What a nanobody needs to bind a VOC domain-containing protein from Paracoccaceae

The target is a VOC domain-containing protein from a Paracoccaceae bacterium, and its sequence is: MIPNLAFKFSYTMVHLFHRKKGGIWFMMDSVHHGEPGLDQKMEKLKRNAIQLGEANLATLLVLPKNEISCSNIVIGQISGKLTPKRARQYLDQISNESTKDSSHDWFFEDGMVHFAVIPSETMEKAIEFSEKYGFKPSLTVGIPQSKKYDRVAIFKVHSSNNINVSELKRSPSEFEMEAVKLPKSASRDSQIIY

The binder is a nanobody, numbered here straight along its chain, and it starts as: QVQLQESGGGLVQAGGSLRLSCAASGRTDSIVVMGWFRQAPGKEREFVAAISWLLGMKNYADSVKGRFTISRDNAKNTVYLQMNSLKPEDTAVYYCAAQVVGSSLSLYDYWGQGTQVTVSS

This is the structural model for those sequences.
């Protein structure tokens, strides 16, 4: 299942979001890498997440859209199913860059293979940040800004999560995270309530 | 306080390569971006490349894309600029710069003293 905690990464910031299952995403906080007191702030955010019911700290990582490169290639109709190995071969054919240091997702539709590609370092650094502060990445995704890839790209399903990738919804709307403010009347005595 | 020290500049023939290094010291835990700028005589300083500290995201000026590569050493507060296929128009003083948390996104708070790169034809 898609987690109810998310880290949305940008160039210098991480935005922490929470949702009730099936609900919209609310922004809990934003942090700059390197801000004073970051460790204490992240520890507080972890405690708040636990108070919201996310005791396993399973976290969705959303990678920056500007890091995602999209491409496609027409291969025509095929008999049978396109395999991950065959798809990777097509990616290697159209790439001017080394694909060894990249992570990708793909789909085949209407005689065309579509690719979303991100540097592996971008993903690895996002995972490292999250784990440093005790959060447990379960799914790492990107939402491309390209008509060539019109759905969510899944770059990693983490081993502690038994997600069936074929059954995951890939609609960008499922992953939309805007800075939705909590209502002013949603007061908190000593607990986070919304 | 952050101090930046560039090294690796020099004279090279066109088509050659150089690798610049920038070592950061002081309160380096506040750094969020490091970058390279250059200034040729009589010209304004121009952006060359930058790398974010959070995810290692890289940006390049169009004039150097495909020829220059910015990188960082994960174990050190050091950033590198690998300059390949150098051209005479790359001749400039190259400055390392750092953004720290709390500054404007477009402002670099700390600058090195610069290192000269000269590309002869």
């Amino acid at each position: 299942m898609i987690p109810n905690l998310a880290f949305k990464f940008s160039y210098t910031m991480v935005h922490l979001f929470h949702r009730k299952k099936g609900g919209i995403w609310f922004m809990m906080d934003s942090v700059h890498h390197g801000e004073p007191g970051l460790d204490q702030k992240m520890e507080k955010l972890k405690r708040n997440a636990i108070q919201l019911g996310e005791a396993n700290l399973a976290t969705l990582l959303v990678l920056p859209k500007n890091e995602i490169s999209c491409s496609n290639i027409v291969i025509g109709q095929i008999s049978g199913k396109l395999t991950p190995k065959r798809a990777r071969q097509y990616l290697d054919q159209i790439s001017n860059e080394s694909t060894k240091d990249s992570s990708h997702d793909w789909f085949f539709e209407d005689g065309m293979v579509h690719f979303a590609v991100i540097p592996s370092e971008t993903m690895e650094k996002a995972i490292e940040f999250s784990e440093k502060y005790g959060f447990k990445p379960s799914l790492t995704v990107g939402i491309p800004q390209s008509k060539k890839y019109d759905r969510v790209a899944i770059f990693k399903v983490h081993s502690s999560n038994n997600i069936n990738v074929s059954e995951l919804k890939r609609s960008p709307s499922e992953f939309e995270m805007e800075a939705v403010k909590l209502p002013k009347s949603a007061s908190r005595d000593s607990q986070i309530i919304y | 306080q952050v101090q930046l020290q560039e090294s690796g500049g020099g004279l090279v023939q066109a088509g050659g390569s150089l690798r610049l290094s920038c070592a950061a010291s002081g309160r380096t835990d506040s750094i969020v971006v490091m970058g390279w700028f250059r200034q040729a005589p009589g010209k304004e300083r121009e952006f060359v490349a930058a790398i974010s500290w959070l995810l290692g995201m890289k940006n390049y000026a169009d004039s150097v894309k495909g020829r220059f590569t910015i990188s960082r050493d994960n174990a050190k507060n050091t950033v590198y600029l690998q300059m390949n296929s150098l051209k005479p128009e790359d001749t400039a003083v190259y400055y390392c710069a750092a953004q720290v948390v709390g500054s404007s996104l477009s402002l670099y708070d700390y600058w090195g003293q610069g290192t000269q790169v000269t590309v002869s034809s």

Nothing here was measured: the structures are models, and each effect on binding is a prediction made by scoring the modelled interface.

1. Take the starting nanobody as the template and make two substitutions, L54Q in CDR2 and L105H in CDR3. Is binding to the target raised, lowered or preserved? It is predicted to be lowered, and by a large margin. In the template, the binder's Leu54 packs against the target's Phe9, Thr12, Met13, Val14, His33 and Phe129, while Leu105 has no steady contact. The variant's complex cannot be modelled with confidence, so its new contacts can't be read. Glutamine is about as long as leucine but polar, which probably suits this largely hydrophobic neighbourhood poorly. The template stays as it was.

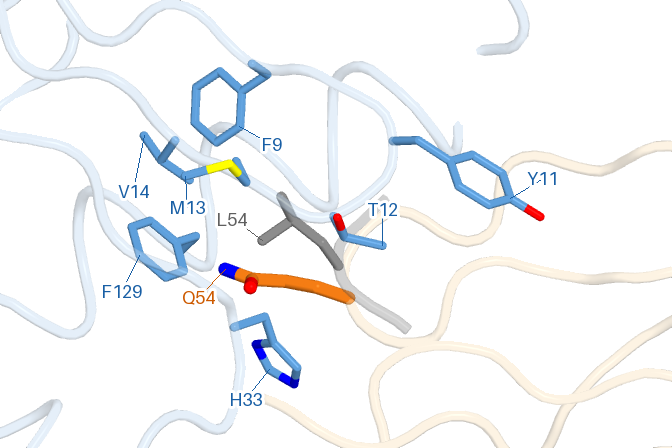
L54Q laid onto the earlier design's pose, with target residues Phe9, Tyr11, Thr12, Met13, Val14, His33 and Phe129; the old side chain is gray, the new one orange and the target blue. Throughout, dashed lines are the polar contacts of just the one model drawn; the text goes by what most predictions agree on, which may be fewer bonds.

2. Suppose we adopt I31Y in CDR1 together with L54R in CDR2. Would the pair be worth keeping for binding? No, predicted binding declines sharply with it. Ile31 only grazes the target's His33, whereas Leu54 holds the broad hydrophobic contact we have just met. Once more the model settles on no reliable placement. Arginine would bring a positive charge to that greasy surface, a likely handicap, although the new tyrosine's share can't be separated out. Neither substitution is carried forward.

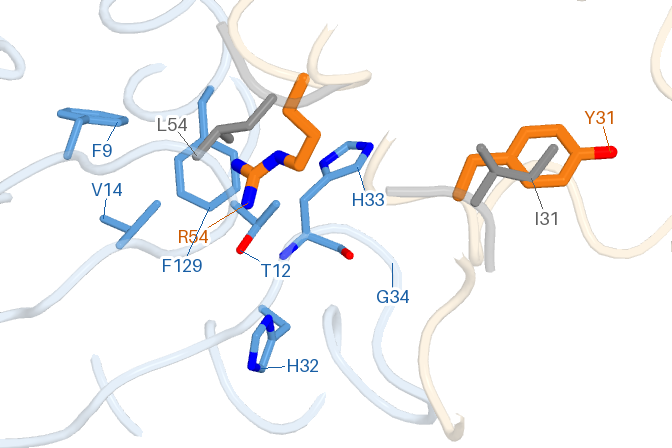
L54R and I31Y laid onto the earlier design's pose, with target residues Phe9, Thr12, Val14, His32, His33, Gly34 and Phe129.

3. How would S30Y in CDR1, combined with L54T in CDR2, change the binder's engagement with the target? It is predicted to weaken it greatly. Ser30 makes only a light touch on Gly34, in a target loop. Leu54 again has far more to lose: threonine is shorter and more polar, so it probably fills the space beside Phe9 and Phe129 less well. The modelled pose is too uncertain to show what either new side chain does. The template is unchanged.

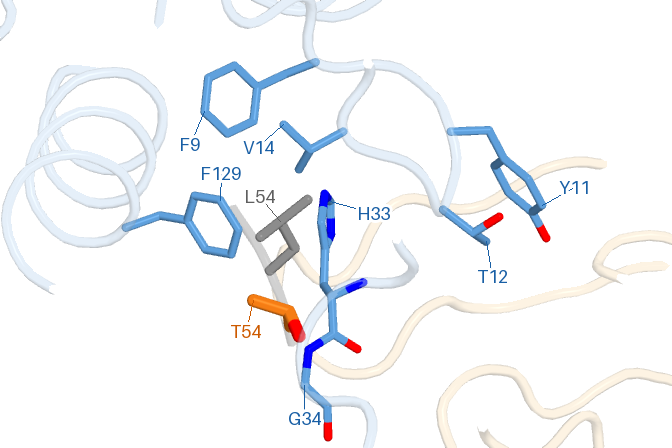
L54T beside target residues Phe9, Tyr11, Thr12, Val14, His33, Gly34 and Phe129.

4. Now leave Leu54 alone and substitute within CDR1 only: S30K and V32T. Is this variant a tighter or a looser binder than the template? Looser, and by a wide margin, according to the prediction. Before the change, Ser30 lies lightly against the target's Gly34 and Val32 packs on Thr12. Afterwards no dependable pose emerges. Lysine adds charge and length, and threonine adds polarity, but the contacts don't tell us which matters, or why the fall is so large. Both substitutions are dropped.

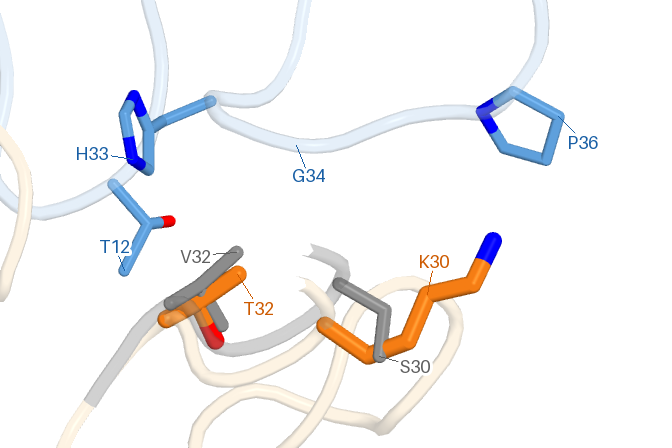
V32T and S30K beside target residues Thr12, His33, Gly34 and Pro36.

5. Would someone kindly say whether the binder attaches better after L54F and N59S, both in CDR2? No, it is predicted to attach much less well. Phenylalanine keeps the hydrophobic character of Leu54, but it is bulkier and flat, and may not fit the space leucine fills among Phe9, Met13, Val14 and Phe129. Asn59, meanwhile, hydrogen-bonds to the target's Tyr11 in the template, and serine is shorter. With no trustworthy pose for the variant, the blame can't be divided. The template stands.

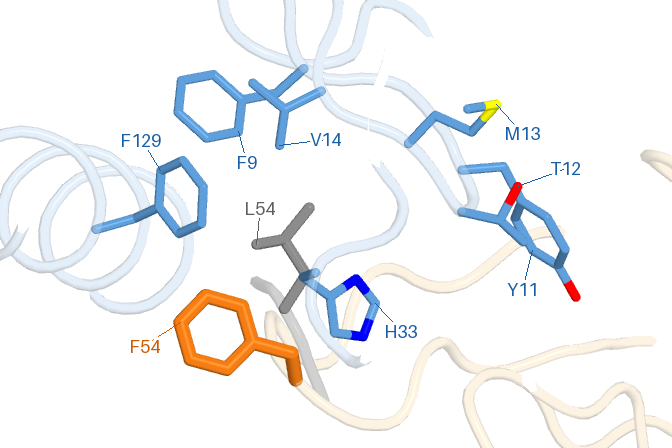
L54F beside target residues Phe9, Tyr11, Thr12, Met13, Val14, His33 and Phe129.

6. Indicate whether V33F in CDR1 and M57I in CDR2, made together, raise, lower or preserve binding. They lower it, and the predicted drop is large. Val33 packs on the target's Tyr11, and Met57 reaches Tyr11, Pro64 and Glu67. Both replacements are hydrophobic, so lost greasiness is not an obvious culprit. Phenylalanine's extra bulk next to Tyr11 may be one, but the model gives no firm pose to check that against. Neither change is kept.

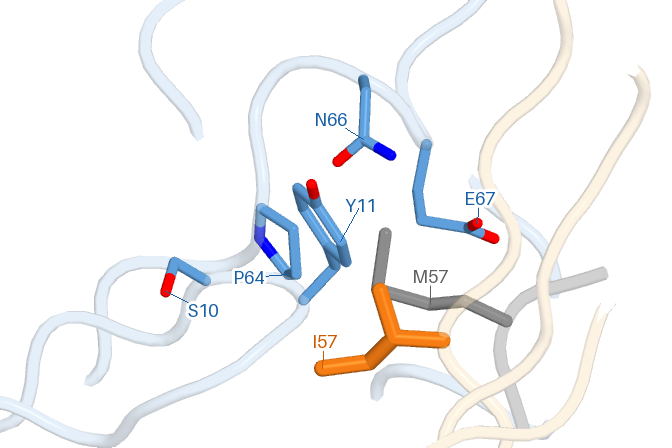
M57I beside target residues Ser10, Tyr11, Pro64, Asn66 and Glu67.

7. The same two positions can take larger aromatics: V33W and M57Y. If adopted, would they be worth keeping? No, binding is predicted to decline severely with them. In the template, Val33 and Met57 both lie against Tyr11. Two bulky rings would have to be accommodated there, and crowding is a reasonable suspicion, though no confident arrangement is found in which to see it. The pair can't be split into separate effects. The template continues unaltered.

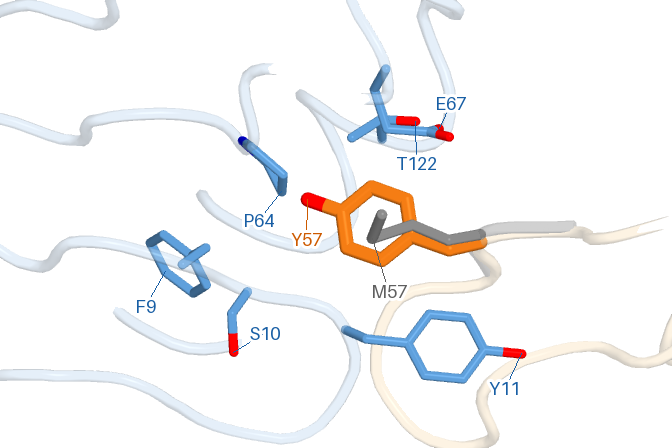
M57Y laid onto the earlier design's pose, with target residues Phe9, Ser10, Tyr11, Pro64, Glu67 and Thr122.

8. What happens to engagement with the target if W53G in CDR2 is joined by Q99L and G102R in CDR3? It is predicted to weaken greatly. Trp53 packs on His33 of the target, while Gln99 and Gly102 have no steady contact at all. Glycine has no side chain to replace the tryptophan's aromatic surface, so that loss probably contributes. The two CDR3 changes remain possible accomplices, since the variant's pose is unreliable. All three are set aside.

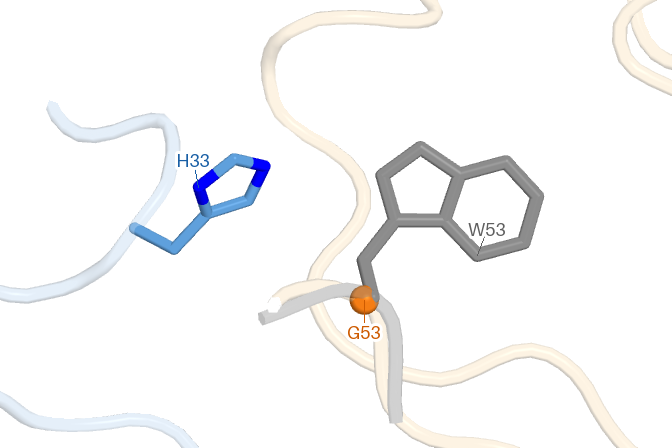
W53G laid onto the earlier design's pose, with target residue His33.

9. Relative to the template, is a variant with D29A in CDR1, I51F in CDR2 and V101P in CDR3 tighter or looser? Looser, by prediction, though the fall is less drastic than those before it. This time the pose can be read. Pro101 still packs on the target's His32, Gly34 and Glu35, as Val101 did; Phe51 still only brushes Tyr11; and Ala29 loses Asp29's faint touch on Gly34. Val32 even gains packing on His33. The contacts therefore don't explain the decline. The template remains.

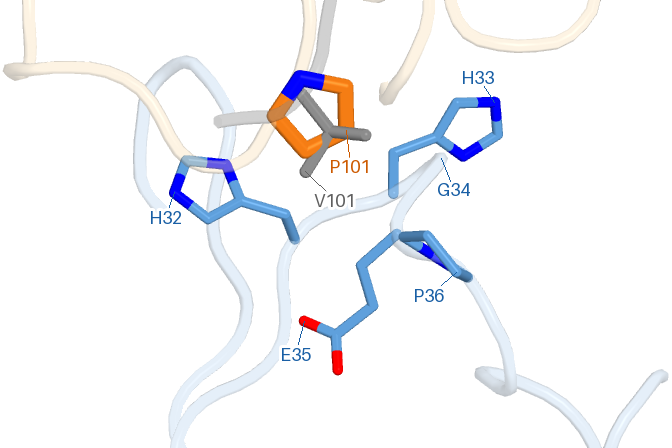
V101P beside target residues His32, His33, Gly34, Glu35 and Pro36.

10. With V32S in CDR1 and S52T and G56W in CDR2, does the binder attach to the target better than before? Yes, it is predicted to attach better. Two of the contacts actually thin out: Ser32 merely touches Thr12 and His33 where Val32 packed on Thr12, and Thr52 keeps its packing on Tyr11 but loses Ser52's hydrogen bond to that residue's backbone. Trp56, however, packs on Glu121 and Lys125 of a target helix, where Gly56 barely reached Glu121. That broad new side chain is the likeliest source of the gain, though the three were not tested apart. All three join the template.

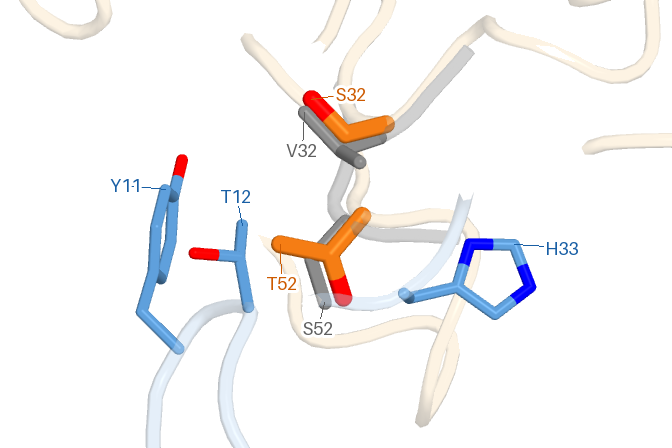
V32S and S52T beside target residues Tyr11, Thr12 and His33.

11. On this new template, do M57I in CDR2 and D109R in CDR3 raise, lower or preserve binding? They are predicted to raise it. Ile57 keeps Met57's packing on Tyr11 and Glu67 but gives up Pro64, and Asn59 loses its hydrogen bond to Tyr11. Residue 109 has no steady target contact as either aspartate or arginine. On contacts alone we would not expect an improvement, so its cause stays open. Both substitutions are carried forward.

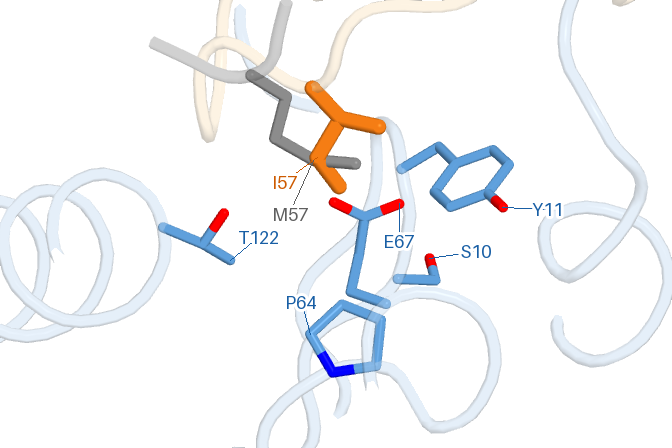
M57I beside target residues Ser10, Tyr11, Pro64, Glu67 and Thr122.

12. Stay in CDR2 and consider T52W with L55E. Would they be worth keeping for binding? No, predicted binding falls steeply. Thr52 packs on Tyr11, and Leu55 nestles against Phe9, Pro64, Thr122, Lys125 and Ala126. Glutamate would place a charge among several nonpolar neighbours, probably at a cost even with Lys125 close by. Tryptophan's bulk at position 52 may also hurt, and without a confident pose the two can't be told apart. The template keeps Thr52 and Leu55.

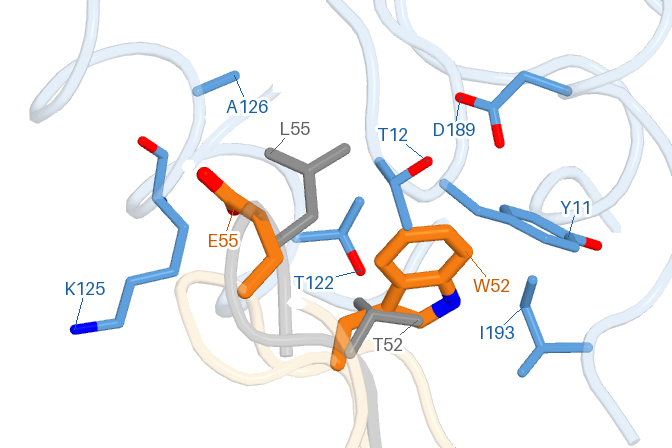
L55E and T52W laid onto the earlier design's pose, with target residues Tyr11, Thr12, Thr122, Lys125, Ala126, Asp189 and Ile193.

13. How would S30N in CDR1 and Y108E in CDR3 change the binder's engagement? They are predicted to strengthen it. Asn30 hydrogen-bonds to the backbone of the target's Gly34, which Ser30 only touched. Glu108 gives up Tyr108's slight contact with Ile193. Elsewhere, Leu54 gains packing on Phe9 and Leu105 on Glu35. The new hydrogen bond is a plausible contributor, but the pair was tested only together. Both changes enter the template.

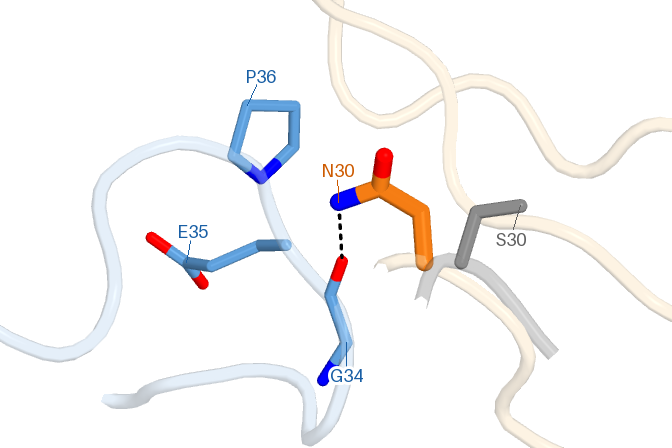
S30N beside target residues Gly34, Glu35 and Pro36.

14. Now N30Q in CDR1 and W56E in CDR2: tighter or looser than the template? Looser, with a large predicted loss. Gln30 merely touches Gly34 and Pro36, without Asn30's hydrogen bond. Glu56 forms a salt bridge with Lys125 but sits close to Glu121, a like charge, and Leu54 loses its packing on Met13 and Val14. The salt bridge evidently doesn't make up for the rest. Asn30 and Trp56 stay.

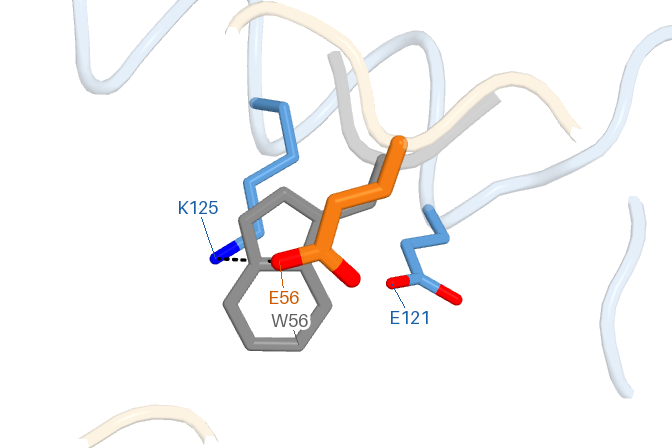
W56E beside target residues Glu121 and Lys125.

15. Last, could you say whether A50L and W56Q, both in CDR2, help the binder attach? No, it is predicted to attach less well, a plain loss rather than a collapse. Leu50 gains packing on the target's Ile193, where Ala50 only touched Ile192. Gln56 still packs on Lys125 but no longer on Glu121. Glutamine offers less surface than tryptophan, which may outweigh the gain at position 50. The template is left as it was.

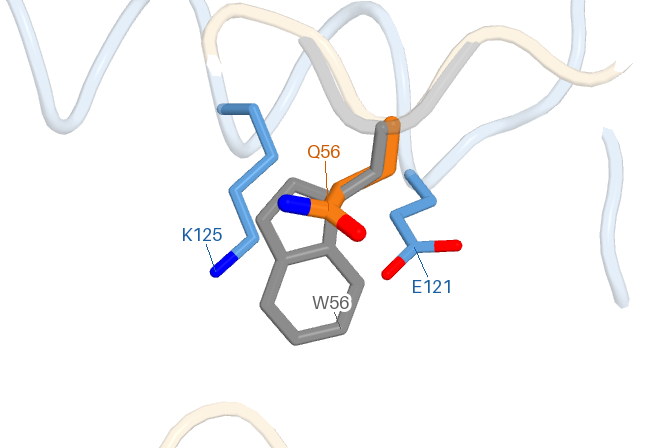
W56Q beside target residues Glu121 and Lys125.

The best design is therefore the template carrying S30N, V32S, S52T, G56W, M57I, Y108E and D109R, predicted to bind far better than the starting nanobody: QVQLQESGGGLVQAGGSLRLSCAASGRTDNISVMGWFRQAPGKEREFVAAITWLLWIKNYADSVKGRFTISRDNAKNTVYLQMNSLKPEDTAVYYCAAQVVGSSLSLERYWGQGTQVTVSS

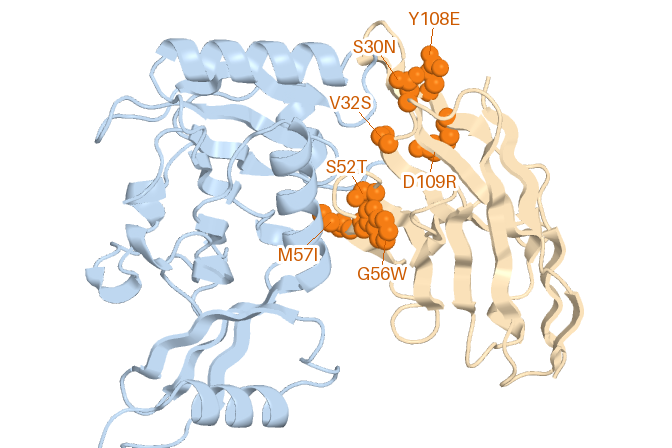
The whole final complex, with the target pale blue, the binder pale orange and the side chains that differ from the start shown as orange spheres.

What, then, does this target want from a binder? The predictions favor a CDR2 that carries most of the interface. Position 54 wants leucine: glutamine, arginine, threonine and phenylalanine each came with a large predicted loss, though always alongside another change. Leucine at 55 suits its mostly nonpolar surroundings, and a charge there looks unwise. Position 56 favors a broad aromatic, since tryptophan arrived with a gain and both glutamate and glutamine with losses. Trp53, against His33, looks worth keeping.

Around Tyr11, moderate size seems the safer choice. Threonine at 52 and isoleucine at 57 both sit in the best design, while variants with large aromatics at 33, 52 or 57 fared badly. Isoleucine at 57 also appeared in a failed pair, so its partner or the surrounding sequence matters. At position 30, asparagine can hydrogen-bond to Gly34's backbone, whereas tyrosine, lysine and glutamine all came with large losses. In CDR3, Val101 packs on His32, Gly34 and Glu35, yet the proline variant kept those contacts and still declined: a reminder that contacts guide a design without fully accounting for its predicted binding.